# Shaping a minibinder against malonyl-CoA decarboxylase

The target was malonyl-CoA decarboxylase from Pseudomonadota.

Target sequence: MLWFGKRTASSAVATVPAEVVPVDLPVPLDTEIFQRHFNALLAGMEQDGGADSFLAALEAKRQAVAEARERALEVPPGLDAIEPVLALVFTARRKLYPALTALGDEQLAALMSRLWFDTSSLPDRLQQFIDAMPGAENGTRASVKVAAKLRRAAWDFAAEMLHYGEPERYPLMSRWVWDQGTQSGALREFVRGGDAMREVPFSNDPAVFEGARRWLAGQLAAQGIYRDEALWINLVLGQAYLAYFRSMTEGSLGADFGRGVPPNEQLKRLLGIDAAPGARPDRVKKPQAEKPATQSKAH

Starting binder: VARFLRRVRRFLERFAGNLPVVESLLYLLEFLDRNIDILFMVLSDEGADDIDDEEVEEVTEEIDDIAREARRLRRRRRRRRRRRR

Computed backbone of the complex, before any changes:
Amino acid sequence: MLWFGKRTASSAVATVPAEVVPVDLPVPLDTEIFQRHFNALLAGMEQDGGADSFLAALEAKRQAVAEARERALEVPPGLDAIEPVLALVFTARRKLYPALTALGDEQLAALMSRLWFDTSSLPDRLQQFIDAMPGAENGTRASVKVAAKLRRAAWDFAAEMLHYGEPERYPLMSRWVWDQGTQSGALREFVRGGDAMREVPFSNDPAVFEGARRWLAGQLAAQGIYRDEALWINLVLGQAYLAYFRSMTEGSLGADFGRGVPPNEQLKRLLGIDAAPGARPDRVKKPQAEKPATQSKAH
Amino acid sequence: VARFLRRVRRFLERFAGNLPVVESLLYLLEFLDRNIDILFMVLSDEGADDIDDEEVEEVTEEIDDIAREARRLRRRRRRRRRRRR
Repeated sequence: MLWFGKRTASSAVATVPAEVVPVDLPVPLDTEIFQRHFNALLAGMEQDGGADSFLAALEAKRQAVAEARERALEVPPGLDAIEPVLALVFTARRKLYPALTALGDEQLAALMSRLWFDTSSLPDRLQQFIDAMPGAENGTRASVKVAAKLRRAAWDFAAEMLHYGEPERYPLMSRWVWDQGTQSGALREFVRGGDAMREVPFSNDPAVFEGARRWLAGQLAAQGIYRDEALWINLVLGQAYLAYFRSMTEGSLGADFGRGVPPNEQLKRLLGIDAAPGARPDRVKKPQAEKPATQSKAH
Repeated sequence: VARFLRRVRRFLERFAGNLPVVESLLYLLEFLDRNIDILFMVLSDEGADDIDDEEVEEVTEEIDDIAREARRLRRRRRRRRRRRR
């Protein structure tokens, strides 16, 4: 029948409304910039298995997080239940594992249950999660920086657990998507004239992320994409962020960073799909030296 | 990454008297510090997961050292500009 016909009323996802009402963004996002990044995304994916391969890896990630969330409804989720989904969050997986281990299963389960199932506001749930992370040990400059980076990693983990657990309900709110405090993130790429601005007037309010998500969904619909919209949006955001990152680093010094990781592998890493079956299993170093207890008491 | 940061430091030293350049470099350094894992993702063949914590701390300290010098230069130049007016 229609370009819209792949969403069915029988889907449990289709019956869950978005958590936040989108806000009209204070500055317009640029369709021509979207088109440039979308075309580059398609071209890059074709060199590495095509769009279907990337979408399948993201769907596997979505399923893993959704299943962990559903199991948490029945059994308090200790570290053995959480480590596999932590491994899927690139910006958090290295730094956060020792902190979650130190919390212990009981505290971790309480944190995850509050994040996924509490009825408090979305900003409050995110803030409570990051406030559970260890603070600066001794107040030294070094320990303050370590604590701040850990809190940033915790935010990304919490944001991804919400988003992939219920993708229609929560937009992707990772700090690499947008962070007002650093004035950085993928959303900056879509602002006309944004490379000339020091500050873009986007707050960290979840409504901003939802507004951006609705705009991106509209852009994808104009390309004929109506299925897997949340995953397509994440691909576009990741592509735009990496372009933003390269323009910030290479443009400032005229340096060529092309001797590093290939762009399509960078995208897989950023999105946490570099560990997908058949992708690059030997390049993902899970915390194997600190094996989680495979015997969960809560099974 | 060390090679990149050495170039940043040399560039700061070369243009220490140029306030707009110092401000641009400070912005870049603050961005890199907040995005350290992405920096390693872009520049490391082995991926960020394979880089040990000591290496990350060394790079973070180098970024911080360069940024501290850039902030000192910015304060000095801003005070001189305000005194001219």

All structures and binding outcomes here were computed, and none was measured in an experiment.

## The end of helix 2 and the adjoining loop

In round 1, the binder mutation Leu43→Tyr ranked better than the starting design and became the baseline. At the end of helix 2, leucine had rested against the target's Phe257. Tyrosine kept that contact and also reached target Phe245, Gly258 and Gln266, suggesting that its larger ring covered this partly aromatic surface more fully.

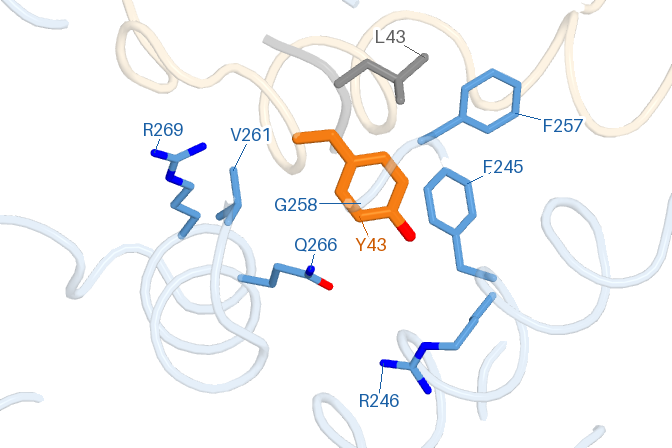
Leu43→Tyr, with the old side chain in gray, the new one in orange and target residues, including Phe245, Phe257 and Gln266, in blue. Only one of the repeated predictions is pictured each time, with dashes for its possible hydrogen bonds; the discussion ignores those that don't recur across predictions.

Round 2 paired Ala48→Leu with Asp52→Phe in the binder's loop and ranked worse, so neither was kept. Ala48 had touched target Arg269, whereas leucine found no lasting partner. Phe52 gained a contact with target Arg94, but the binder's Asp49 lost its salt bridge to target Arg93. That may have been a poor trade, though the two mutations' effects could not be separated.

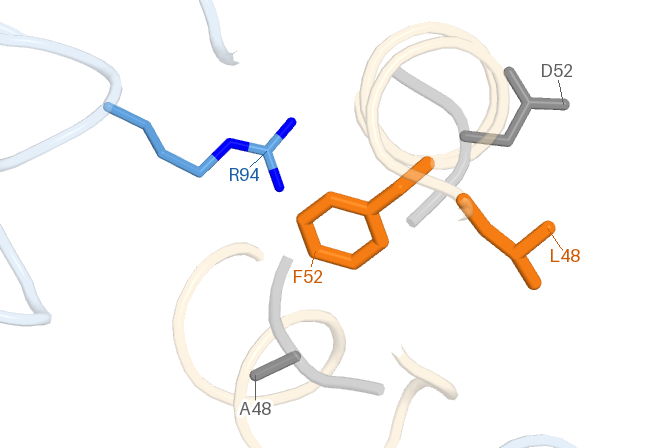
Ala48→Leu and Asp52→Phe with target Arg94, the old binder superimposed on the new pose.

## Helix 1 and the face of helix 2

Phe4→Tyr and Asp37→Pro, in round 3, were together predicted to improve binding, and both entered the baseline. On helix 1, Tyr4 preserved the packing against target Leu253 and Phe257 and added a hydrogen bond to the backbone of target Thr249. On helix 2, position 37 exchanged a salt bridge with target Lys95 for contact with target Phe90. The binder also shifted, and its Tyr27 gained a hydrogen bond to the backbone of target Thr182. Either mutation could have driven the gain.

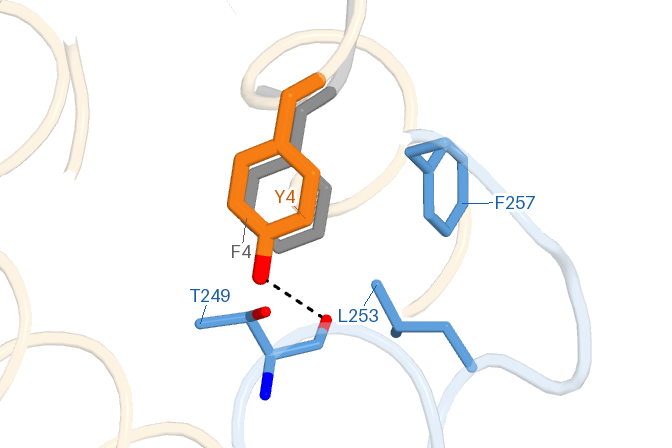
Phe4→Tyr beside target Thr249, Leu253 and Phe257, the old binder superimposed on the new pose.

Round 4 combined Leu39→Ile and Glu46→Leu, ranked far worse and was discarded. Position 39 on helix 2 only grazed target Phe245 with either side chain. In the loop, Glu46 had lain against target Pro292, while leucine merely brushed target Arg269, and the binder's Pro37 came away from target Phe90. An exposed leucine or a β-branched residue in the helix might have been costly, but these modest contact changes did not explain so large a drop.

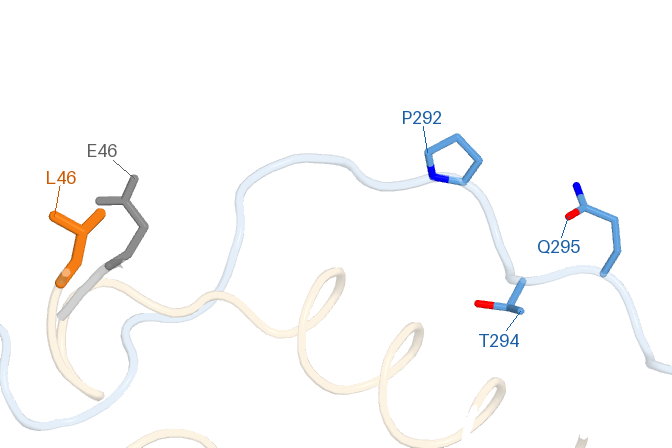
Glu46→Leu with target Pro292, Thr294 and Gln295.

With Phe31→Val and Ile51→Ala, round 5 was predicted to impair binding severely, and the baseline stood. From the middle of helix 2, Phe31 had contacted target Ser184, Tyr244, Phe245 and Met248. Valine lost both aromatic partners, and the binder moved. Loop position 51 kept its backbone hydrogen bond to target Arg94, making the missing ring the likelier cause, although it was not tested alone.

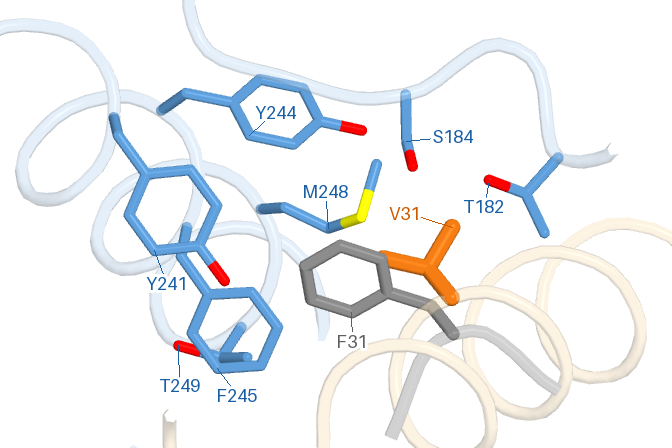
Phe31→Val among target Ser184, Tyr244, Phe245 and Met248.

Round 6 introduced Leu28→Val and Ala48→Asp, which ranked far worse and were dropped. Leu28 on helix 2 had sat against target Met248 and Thr249, but valine only skimmed Met248 and Ser252. Asp48 stayed on target Phe90 and formed a salt bridge with target Arg93. That new charge pair evidently did not offset the losses, which included hydrogen bonds from the binder's Tyr27 and Asn35.

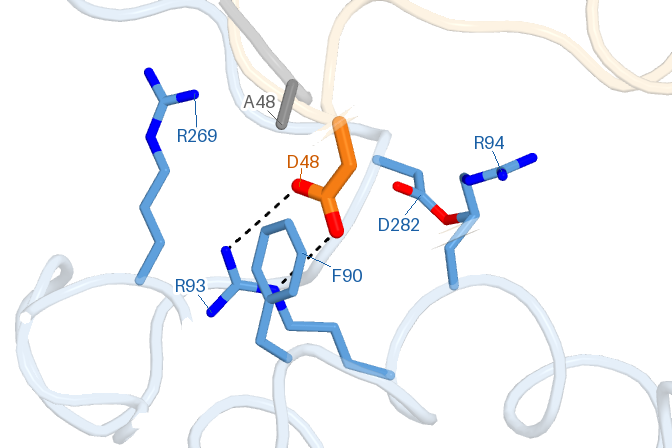
Ala48→Asp near target Phe90, Arg93 and Arg94.

In round 7, Val42→Tyr ranked worse, so valine stayed. Near the end of helix 2, valine had leaned on target Phe245. Tyrosine added contacts with target Leu242, Arg246, Arg259 and Gln266, including a hydrogen bond to the Leu242 backbone. These additions did not account for the result; perhaps the bulky ring was awkward to accommodate.

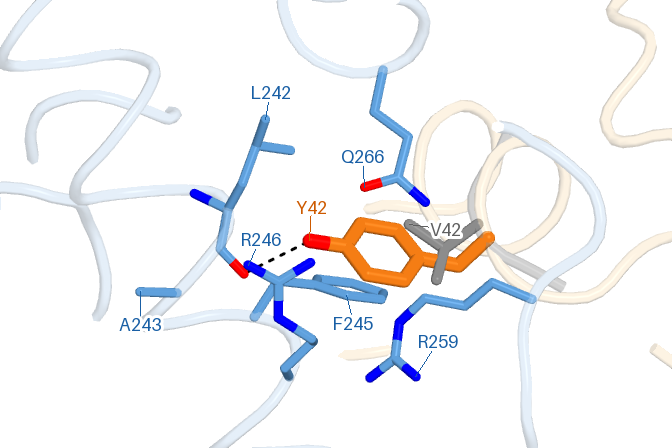
Val42→Tyr among target Leu242, Phe245, Arg246, Arg259 and Gln266.

## The start of helix 3

Asp53→Pro, in round 8, left the ranking essentially unchanged and was not adopted. The aspartate's salt bridge to target Arg94 gave way to a glancing contact, while the binder's Ala48 gained a backbone hydrogen bond to the same arginine. These changes may have balanced out, and proline is often tolerated where a helix begins.

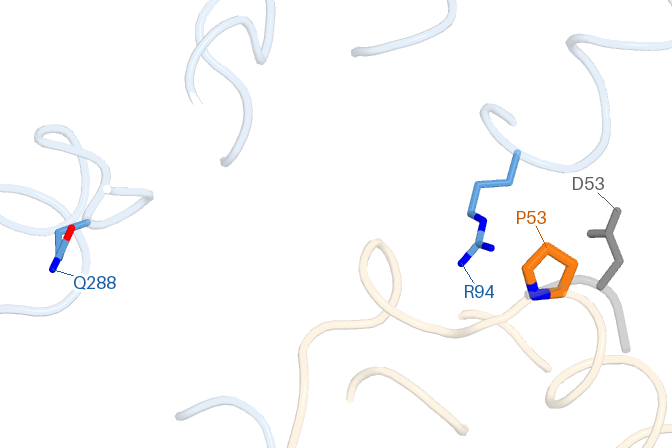
Asp53→Pro with target Arg94 and Gln288.

## Along helix 2

Round 9 brought Ile38→Asn together with Asp52→Tyr and ranked far worse, leaving the baseline in place. Ile38 had nestled among target Thr91, Tyr241, Phe245 and Leu270, and the loop's Asp52 had touched target Gln288. The variant could not be placed reliably, so its contacts were unknown. A polar amide would plausibly suit that largely hydrophobic pocket poorly, but Tyr52 may have contributed too.

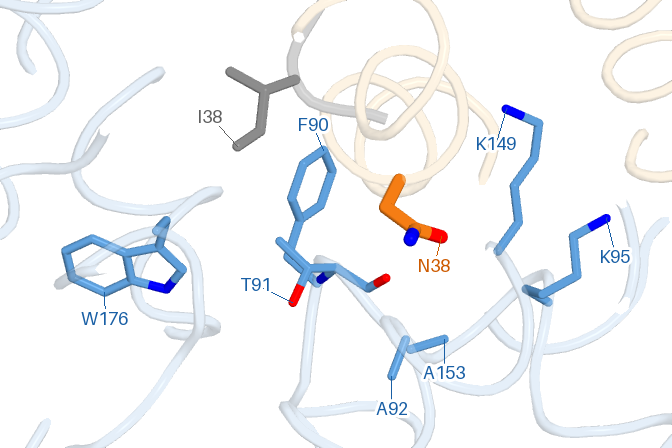
Ile38→Asn with target Phe90, Thr91 and Trp176, the variant superimposed on the earlier design's pose.

Round 10 tested Leu28→Val alone, and it was predicted to impair binding sharply. As in round 6, firm contact with target Met248 and Thr249 dwindled to a light touch on Met248 and Ser252, probably because valine lacked the reach. Leucine was retained. This mutation was thus enough for a large loss, which left the effect of the earlier Asp48 unresolved.

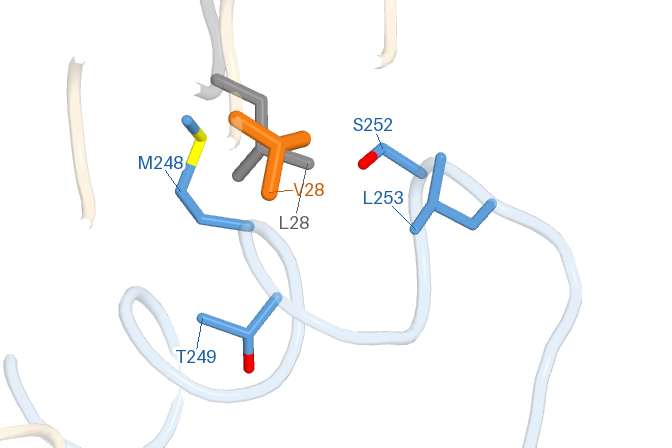
Leu28→Val facing target Met248, Thr249, Ser252 and Leu253.

Leu25→Asn and Arg34→Glu ranked far worse in round 11, and neither was carried forward. Leu25 had made only marginal contact with target Leu253. Arg34 had lain against target Thr182 and Arg152, making a backbone hydrogen bond to the latter despite their like charges. Glutamate might have seemed a natural partner for Arg152, but the variant yielded no trustworthy pose. Lost arginine packing or a helix weakened by asparagine could each have been responsible.

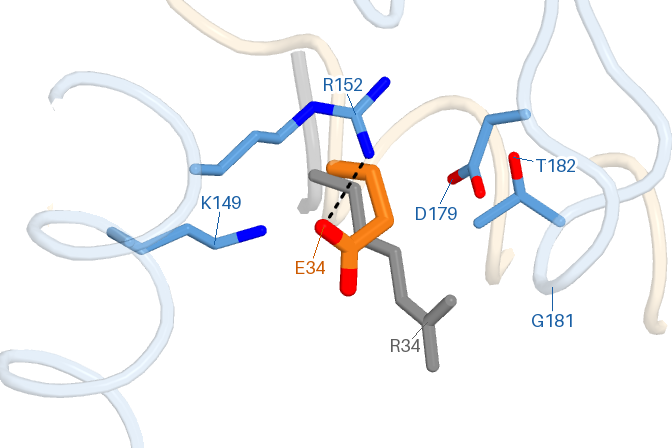
Arg34→Glu near target Lys149, Arg152, Asp179 and Thr182.

For Leu32→Tyr with Tyr43→Thr, in round 12, the prediction was greatly impaired binding, and both were set aside. Leu32 had just reached target Phe245 and Thr249. In the baseline, Tyr43 was by now hydrogen-bonded to target Thr249 and Glu250 and lay against Phe257 and Gly258. The variant's position was too uncertain to assign contacts. Threonine was presumably too short to replace those interactions, though crowding by Tyr32 was also possible.

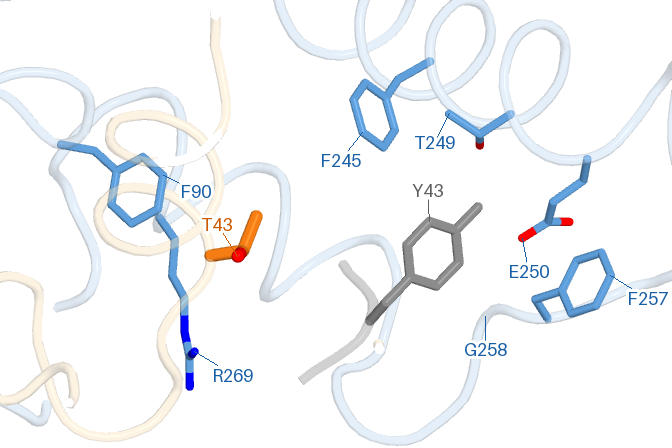
Tyr43→Thr with target Thr249, Glu250, Phe257 and Gly258, the variant superimposed on the earlier design's pose.

## Helix 1 and the loop after helix 2

In round 13, Tyr4→His ranked far worse, and tyrosine remained. Histidine still touched target Phe257 but lost the packing against target Thr249 and Leu253, along with the hydrogen bond to the Thr249 backbone. The smaller, more polar ring apparently could not span this patch.

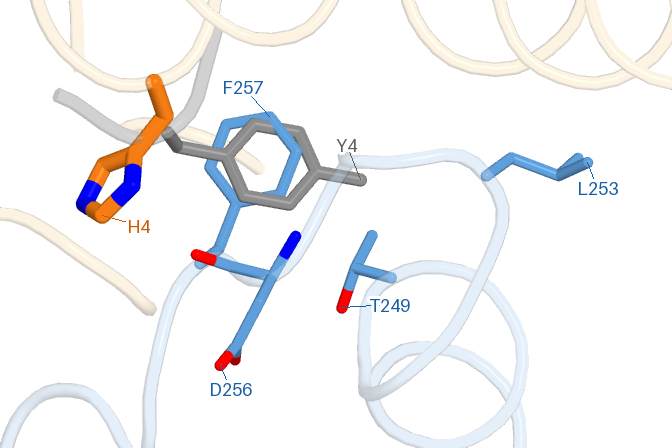
Tyr4→His beside target Thr249, Leu253 and Phe257.

Ala48→Tyr, in round 14, was predicted to improve binding and joined the baseline. Alanine had contacted only target Phe90. Tyrosine kept that partner, lay against target Arg94 and made a backbone hydrogen bond to it. An aromatic ring can pack well with both phenylalanine and arginine, which probably suited it to this site.

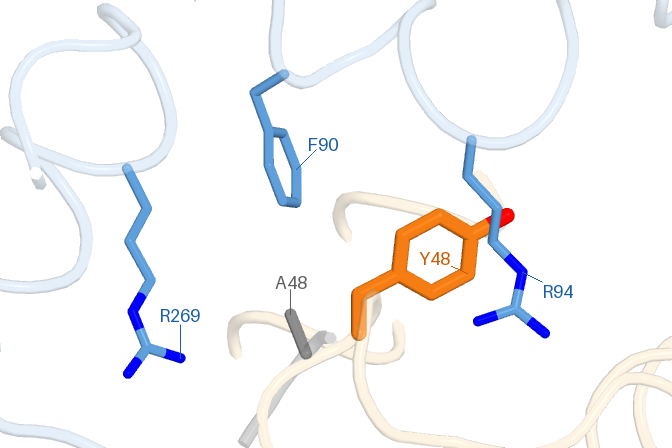
Ala48→Tyr with target Phe90, Arg94 and Arg269.

## The whole interface

The best design came from round 14. It carried Phe4→Tyr, Asp37→Pro, Leu43→Tyr and Ala48→Tyr, ranked far better than the start and had a confidently predicted interface.

Final binder: VARYLRRVRRFLERFAGNLPVVESLLYLLEFLDRNIPILFMVYSDEGYDDIDDEEVEEVTEEIDDIAREARRLRRRRRRRRRRRR

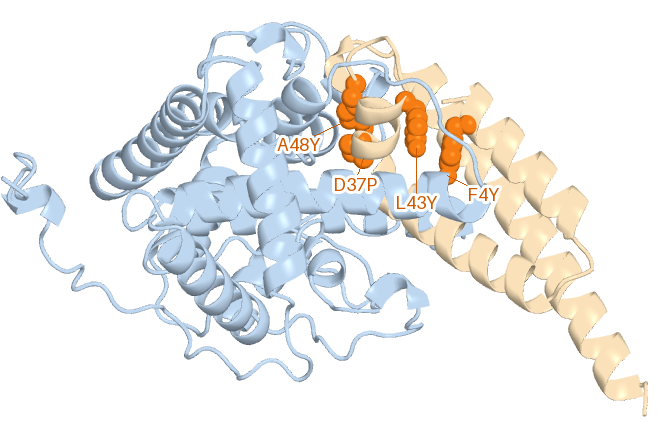
The final complex, with the target in pale blue, the binder in pale orange and side chains that differ from the start as orange spheres.

The predictions favored a hydrophobic face on binder helix 2 against the target's helical stretch from Tyr241 to Thr249: leucine's reach at 28, a compact valine at 42 and, judging from paired mutations, an aromatic ring at 31 and a nonpolar side chain at 38. Around this core they favored tyrosines at binder positions 4 and 43, both contacting target Phe257 and hydrogen-bonding to Thr249, and at 48, against target Phe90 and Arg94. The binder's Pro37 also met Phe90, though its own contribution was never isolated. Binder Asp33, Asp49, Asp53 and Asp64 supplied salt bridges, with Asp53 appearing replaceable.

The predictions disfavored smaller side chains at binder positions 4 and 28, a bulky ring at 42, and the paired mutations that shortened 31 or 43, made 38 polar, reversed the charge at 34 or put leucine in the loop. Extra contacts alone did not ensure a better ranking: the same tyrosine that helped at 43 and 48 hurt at 42.